Researcher: A loop phenylalanine, set between a proline and an aspartate, marks this site on a DUF1858 domain-containing protein from Chloroflexota. The binder is an antibody Fv.

Target: MKDEIVAHSLPTSDMTVAEVLEYWPETVSVFQDFKTACVGCVMAPFDTMSDVARIYQLELSEIIEALHRAVKMADQDGGPATD

Starting Fv: VH: QVQLQESGPGLVAPSQSLSITCTVSGFSSEKDVDNWVRQPPGKGLEWLGMILSNGRTYYNSALKSRLSISKDNSKSQVFLKMNSLHTDDTARYYCARFYEGGIYYWGQGTTVTVSS VL: DIVLTQSPASLSASVGETVTITCRASGNVLFLLAWYQQKQGKSPQLLVYYISNLADGVPSRFSGSGSGTQYSLKINSLQPDDFGSYYCQHVAPRTTFGGGTKLEIK

Predicted complex (target, then binder):
Amino acid sequence: MKDEIVAHSLPTSDMTVAEVLEYWPETVSVFQDFKTACVGCVMAPFDTMSDVARIYQLELSEIIEALHRAVKMADQDGGPATD
Amino acid sequence: QVQLQESGPGLVAPSQSLSITCTVSGFSSEKDVDNWVRQPPGKGLEWLGMILSNGRTYYNSALKSRLSISKDNSKSQVFLKMNSLHTDDTARYYCARFYEGGIYYWGQGTTVTVSS
Amino acid sequence: DIVLTQSPASLSASVGETVTITCRASGNVLFLLAWYQQKQGKSPQLLVYYISNLADGVPSRFSGSGSGTQYSLKINSLQPDDFGSYYCQHVAPRTTFGGGTKLEIK
């Protein structure tokens, strides 16, 4: 598919959970960590990162930084392993 | 409880446009995510697109050039428009609402036949 | 876009049997996989979301499992009410359904 939606080099606060996972699958661990630390958090696929922060009273900047770290670490390691 | 009801034209000629209205009643949240799904006779489900509460839309890549989804929150209605109809567009058209991790609430669907 | 391949396309089974329906994805769907049941002439109904979470009111004899590109829906102790078609779905910005599995009574 064309990269119209993937024009962003890093996750942004306006992206949904599903978009972030589609374009950066390596971020799955960030969402799993938040689900584990937040009892009762469902992480609805079409909530934006801003929505997640608001609903679960999390710091948006920390979520975004964690996502950025996961993306940057995958780039430094030569990318994620293939399936 | 959420109820969805589709209203469409029934029979449409090829090359014309399809317009279907989904009227939603019952419980609503600020984060409603509404979907259009169709099913040709005897075949499987085909997702067409969705619209989020803020108006952002996503479309099936193969159909994107012919689809337009919109909504009117004041009337609790969601709209599907599909241009340049072919006989292959004959199907039952559903509107449905996403909840948590899946499409939980479904309308009864409305049959659209594209025929000369 | 992710392509979902379900198998078998159709299945005959008797009441009381255990059946398994599979869904294979062309790429990793992570945890964003759902299952639906559609009885003849009716609208689809959500059965399972996030691979293994049962939707409200779904009997515990249904279970979902899998990871990566391989997923399964298992129905223990098949009941008369379970006949119909089953679909997997990758929940994504451009979501897709599997081709379906028709479950018929033997």
């Amino acid at each position: 598919m064309k990269d119209e939606i993937v024009a962003h080099s890093l996750p942004t606060s306006d992206m949904t959970v599903a978009e972030v996972l589609e374009y950066w699958p390596e971020t799955v661990s960030v969402f799993q960590d938040f689900k584990t630390a937040c009892v009762g958090c469902v992480m609805a696929p079409f909530d934006t990162m801003s929505d997640v922060a608001r609903i679960y009273q999390l710091e948006l900047s920390e979520i975004i930084e964690a996502l950025h770290r996961a993306v940057k670490m995958a780039d430094q390691d030569g990318g994620p392993a293939t399936d | 409880q959420v109820q969805l009801q589709e209203s469409g034209p029934g029979l449409v000629a090829p090359s014309q446009s399809l317009s279907i209205t989904c009227t939603v009643s019952g419980f609503s949240s600020e984060k409603d995510v509404d979907n259009w799904v169709r099913q040709p006779p005897g075949k499987g489900l085909e997702w067409l697109g969705m619209i989020l509460s803020n108006g952002r839309t996503y479309y099936n890549s193969a159909l994107k050039s012919r689809l337009s989804i919109s909504k009117d929150n004041s009337k609790s209605q969601v709209f599907l428009k599909m241009n340049s109809l072919h006989t292959d567009d004959t199907a039952r058209y559903y509107c449905a609402r996403f909840y948590e991790g899946g499409i939980y609430y479904w309308g009864q669907g409305t049959t659209v036949t594209v025929s000369s | 876009d992710i392509v979902l391949t379900q198998s078998p396309a159709s299945l005959s089974a008797s009441v009381g049997e255990t059946v398994t329906i599979t869904c294979r994805a062309s790429g990793n769907v992570l945890f964003l996989l759902a299952w639906y049941q559609q009885k003849q002439g009716k609208s689809p109904q959500l059965l399972v979301y996030y691979i293994s979470n049962l939707a409200d009111g779904v009997p515990s004899r249904f279970s979902g499992s899998g990871s990566g590109t391989q997923y399964s829906l298992k129905i223990n102790s098949l009941q008369p009410d379970d006949f119909g078609s089953y679909y997997c779905q990758h929940v994504a910005p451009r979501t897709t359904f599997g081709g379906g599995t028709k479950l018929e009574i033997k």

Modeller: All structures and binding effects here come from a model, not from measurement. Numbering is sequential along each chain, and residues without VH or VL belong to the target.

Researcher: VH M50 rests on F46, and VH R56 forms a salt bridge with E19. What do VH M50W and VH R56E do?

Modeller: The variant is predicted to bind worse and has no reliable pose. Glutamate may repel E19, and tryptophan may crowd F46.

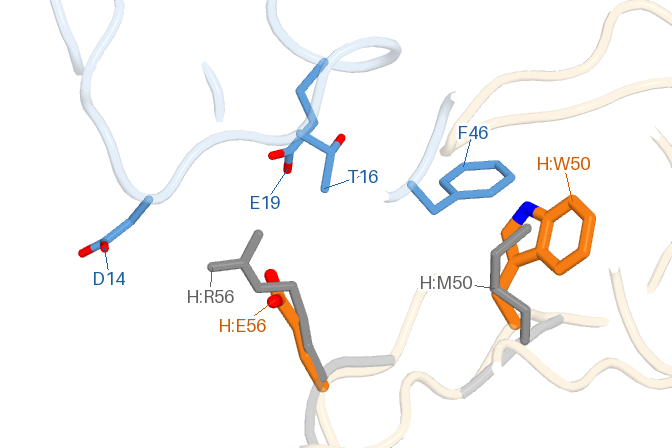
VH R56E and VH M50W overlaid on the parent pose near E19 and F46, with old side chains gray, new ones orange and target residues blue. In every panel, a dashed line is a polar contact in that particular model; some don't hold up in repeat predictions, and the text doesn't count them.

Researcher: VH Y58 hydrogen-bonds to E19, while VL P93 touches A18, E19 and E22. What about VH Y58F with VL P93Y?

Modeller: Predicted binding is essentially unchanged. VH F58 loses steady contact, while VL Y93 hydrogen-bonds to T16 and meets A18, E19 and F46, perhaps compensating. Neither replacement is kept.

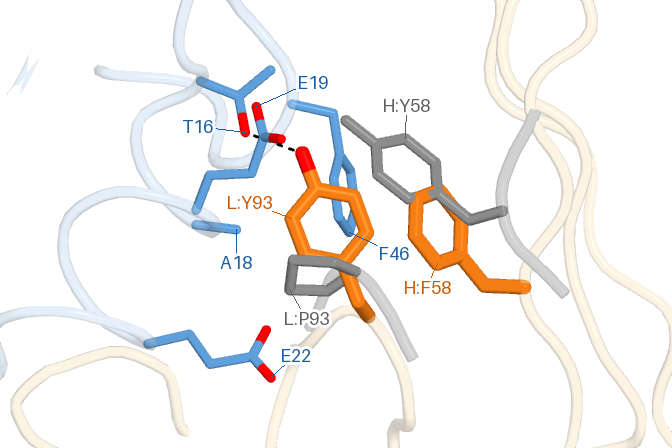
VL P93Y and VH Y58F near T16, A18, E19 and F46.

Researcher: And VH S29L, VH K31N and VH E100K? VH S29 has no steady contact, and VH E100 grazes V42, A44 and P45. VH K31 touches I55 and pairs with D47 and D51, close to R54.

Modeller: Predicted binding is stronger, and this becomes the parent sequence. VH N31 hydrogen-bonds to D47, VH K100 grazes V42, and VH L29 stays unengaged. Removing a positive charge near R54 may help, though the three effects cannot be separated.

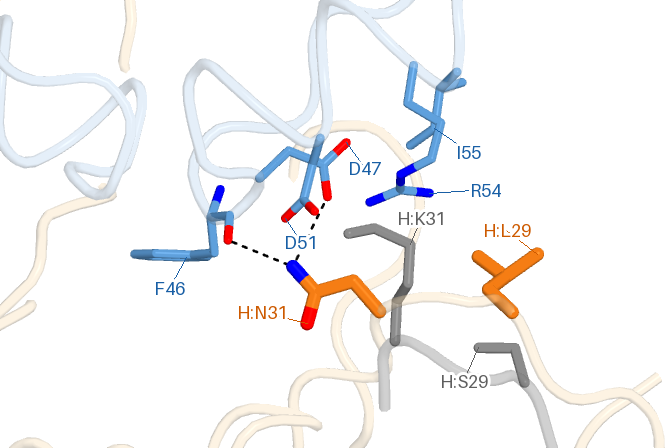
VH K31N and VH S29L with D47, D51 and R54.

Researcher: VH L52 brushes T16 and F46, and VH R56 pairs with E19. How do VH L52W and VH R56K fare?

Modeller: The variant is far less likely to bind, by the model, and its placement is uncertain. The charge is preserved, so tryptophan's bulk or lysine's shorter reach may be responsible.

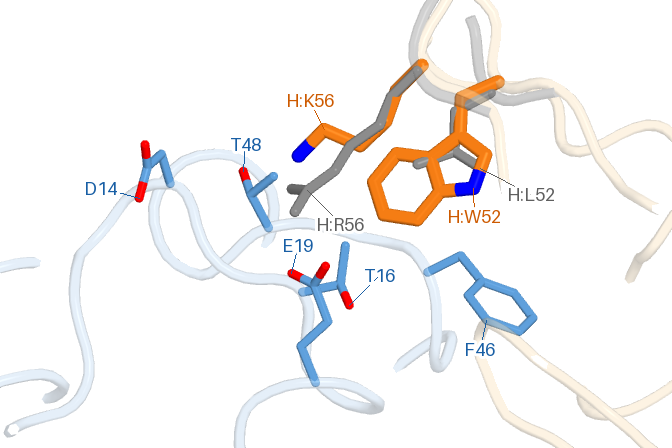
VH R56K and VH L52W overlaid on the parent pose near T16, E19 and F46.

Researcher: What about VH N31L and VL L30Q? VH N31 bonds to D47, and VL L30 lies against L21, P25 and V28.

Modeller: Predicted binding is reduced. VH L31 touches D51 but cannot keep the hydrogen bond, VL Q30 leaves L21, and VH E30 loses its salt bridge to R54. Despite some new packing elsewhere, both replacements seem mismatched: nonpolar among acids, polar on a hydrophobic patch.

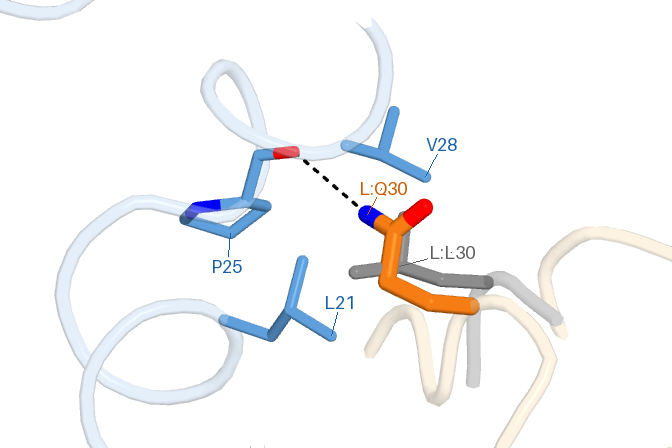
VL L30Q beside L21, P25 and V28.

Researcher: VH M50 and VL V91 both contact F46, the latter also P45. What comes of VH M50I with VL V91L?

Modeller: Predicted binding is about the same, so the parent sequence stays. VH I50 holds F46, VL L91 keeps only P45, and VH L52 settles against F46. This patch apparently tolerates some exchange of aliphatic side chains.

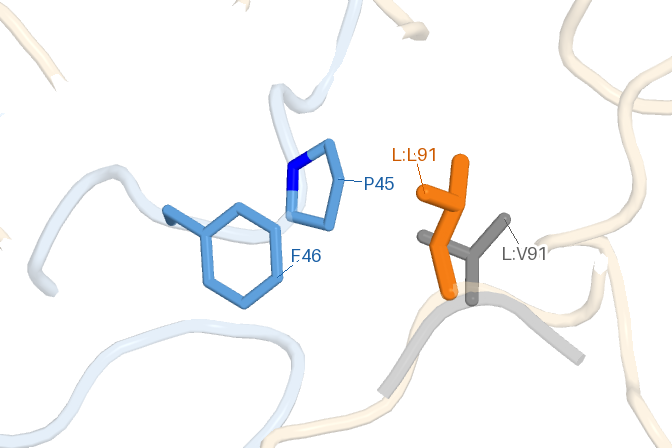
VL V91L beside P45 and F46.

Researcher: And VH K100L with VL L30W, where the lysine grazes V42 and the leucine covers L21, P25 and V28?

Modeller: The variant is predicted to bind worse. There is no dependable pose to inspect, but tryptophan may be too large for that helical surface.

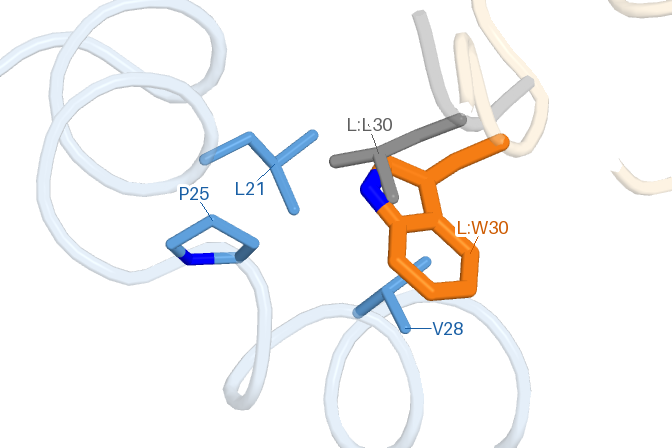
VL L30W with L21, P25 and V28.

Researcher: VH K100 only skims V42, as VL R94 now does E22. What about VH K100E and VL R94S?

Modeller: Predicted binding hardly moves, and neither is retained. VH E100 rests on V42, and VL S94 has no lasting contact. This reversal suggests that charge at VH 100 contributes little to the earlier gain.

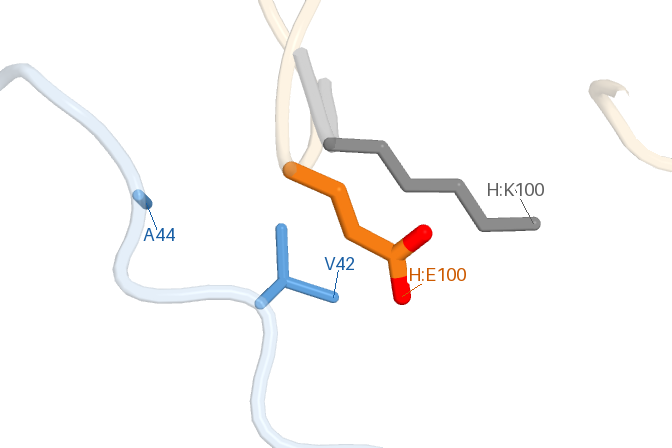
VH K100E near V42 and A44.

Researcher: What of VH R56Y, VH K100V and VL L32S? The arginine pairs with E19, the lysine grazes V42, and the leucine brushes L21 and P45.

Modeller: Predicted binding is much weaker, with no clear docking position. Losing the E19 salt bridge is a plausible cause, although serine also removes nonpolar surface.

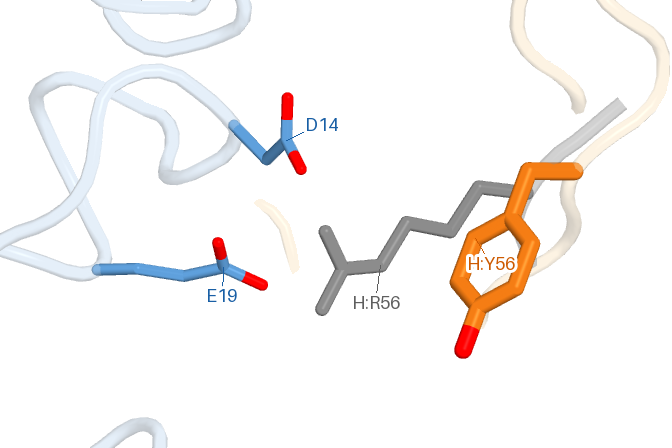
VH R56Y with D14 and E19.

Researcher: VH T57 lacks a steady contact, and VH F98 sits on P45 and F46. What do VH T57L and VH F98N do?

Modeller: The variant is predicted to bind better and becomes the parent sequence. VH L57 just reaches E4, and VH N98 grazes F46, which hardly explains the gain. Removing the ring may let other residues settle: VH L52 now packs against F46, VL F31 against the target's F31, and VL Y49 against V42.

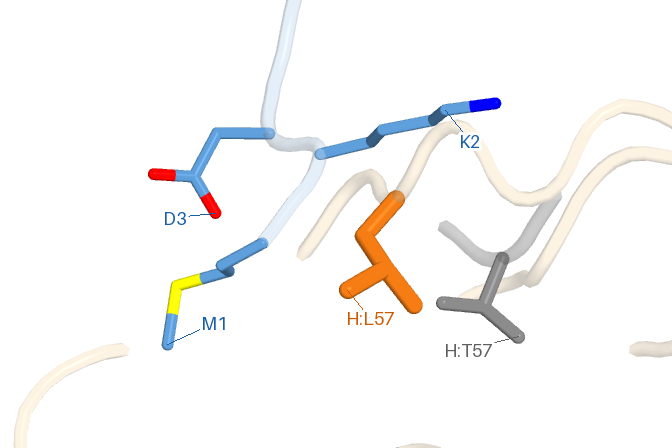
VH T57L near the target's M1, K2 and D3.

Researcher: VH R56 now touches I5 and bridges D14 and E19, while VL Y50 hydrogen-bonds to the M43 backbone. What about VH R56W with VL Y50I?

Modeller: Predicted binding is greatly reduced. VH W56 leans on E19 and VL I50 on V42, but the salt bridges and hydrogen bond vanish, as does VH L52's packing on F46. Nonpolar contact seems a poor substitute for those polar links.

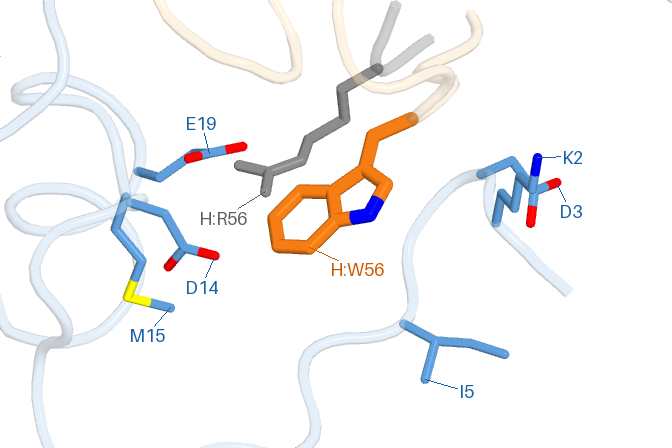
VH R56W with I5, D14 and E19.

Researcher: And VH N31D, VL L32F and VL Y50Q? The old residues contact D47, L21 and the M43 backbone, respectively.

Modeller: The variant is less likely to bind, by the model. VL Q50 keeps the backbone bond and VL F32 touches V17, L21 and P45, but VH D31 disengages, possibly repelled by D47 and D51.

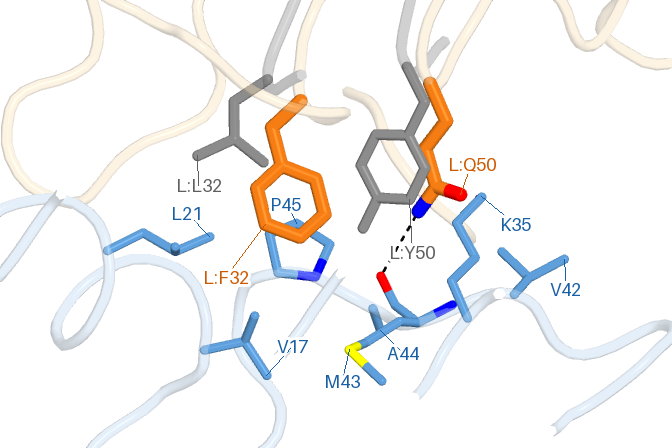
VL L32F and VL Y50Q among V17, L21, M43 and P45.

Researcher: VL F31 lies on the target's L21, V28 and F31, and VL T95 has no stable contact. How do VL F31L and VL T95S fare?

Modeller: Predicted binding is improved, and both join the parent sequence. VL L31 touches V28 and Q32, while VL S95 remains unengaged. VL L32 gains A18 and P45, and VL Y50 gains K35, so the smaller leucine may let its neighbours fit more closely.

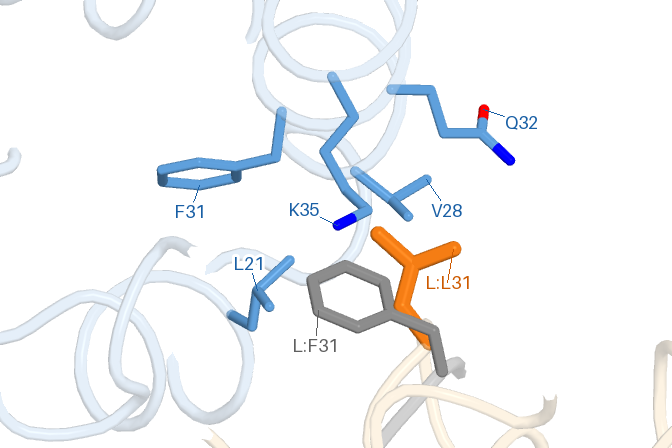
VL F31L beside the target's L21, V28, F31 and Q32.

Researcher: What about VH N31Q, VH N98I and VL Y50W? VH N31 bonds to D47 and D51, VH N98 grazes F46, and VL Y50 touches K35 and bonds to the M43 backbone.

Modeller: The variant is predicted to bind far worse. VH Q31 loses both acids, VH I98 packs against F46, and VL W50 trades the M43 hydrogen bond for a backbone-mediated one with K35. The lost bonds may depend on precise side-chain geometry.

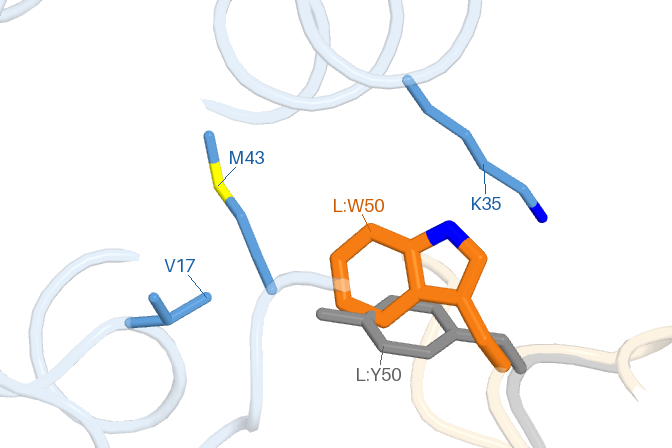
VL Y50W with V17, K35 and M43.

Researcher: VH L52 rests on F46, and VL A92 lightly touches E22 and F46. What do VH L52F and VL A92I do?

Modeller: Predicted binding is much weaker, and no trustworthy pose emerges. Both add bulk beside F46, so crowding is plausible, as with VH L52W.

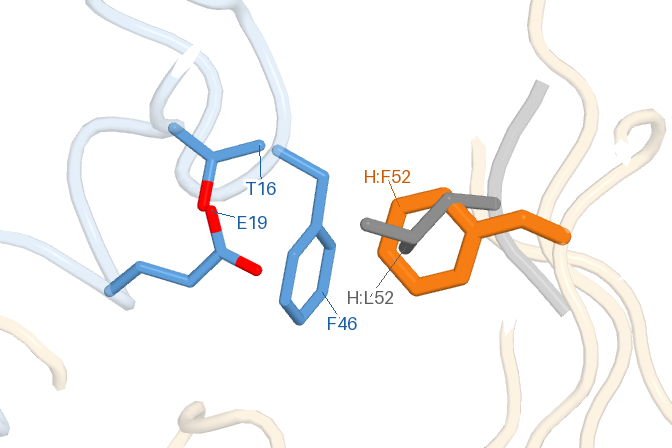
VH L52F with T16, E19 and F46.

Researcher: Which design comes out best?

Modeller: It carries VH S29L, VH K31N, VH T57L, VH F98N, VH E100K, VL F31L and VL T95S, and is predicted to bind far better than the start, with a confidently modelled interface.

Its sequence: VH: QVQLQESGPGLVAPSQSLSITCTVSGFSLENDVDNWVRQPPGKGLEWLGMILSNGRLYYNSALKSRLSISKDNSKSQVFLKMNSLHTDDTARYYCARNYKGGIYYWGQGTTVTVSS VL: DIVLTQSPASLSASVGETVTITCRASGNVLLLLAWYQQKQGKSPQLLVYYISNLADGVPSRFSGSGSGTQYSLKINSLQPDDFGSYYCQHVAPRSTFGGGTKLEIK

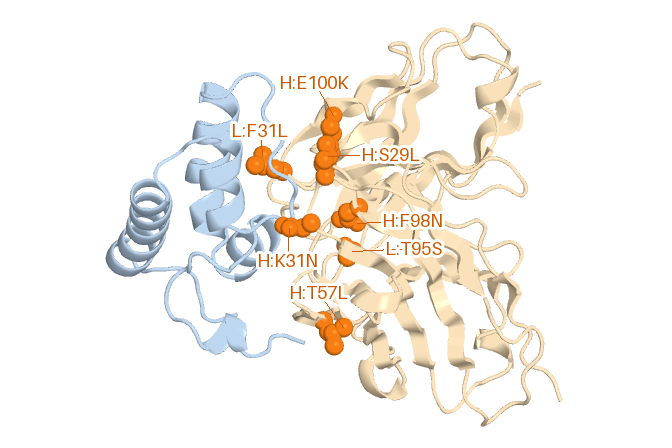
The whole final complex, with the target pale blue, the binder pale orange and side chains that differ from the start as orange spheres.

Researcher: What does this target want from a binder?

Modeller: The predictions favor moderate aliphatic side chains around F46, supplied by VH V33, VH M50, VH L52 and VL V91, with a small asparagine nearby at VH 98. Leucines at VL 30 to 32 suit the helical patch around L21, P25 and V28. The favored polar partners are VH R56 for E19, neutral VH N31 for D47 and D51, and VL Y50 for the M43 backbone. VH 58, VH 100, VL 93 and VL 94 appear more tolerant.

Because replacements always come in groups, each preference is an inference. With that limit, the predictions argue against replacing VH R56 or VL Y50, putting charge or a longer side chain at VH 31, and adding aromatic bulk at VH 50, VH 52 or VL 30.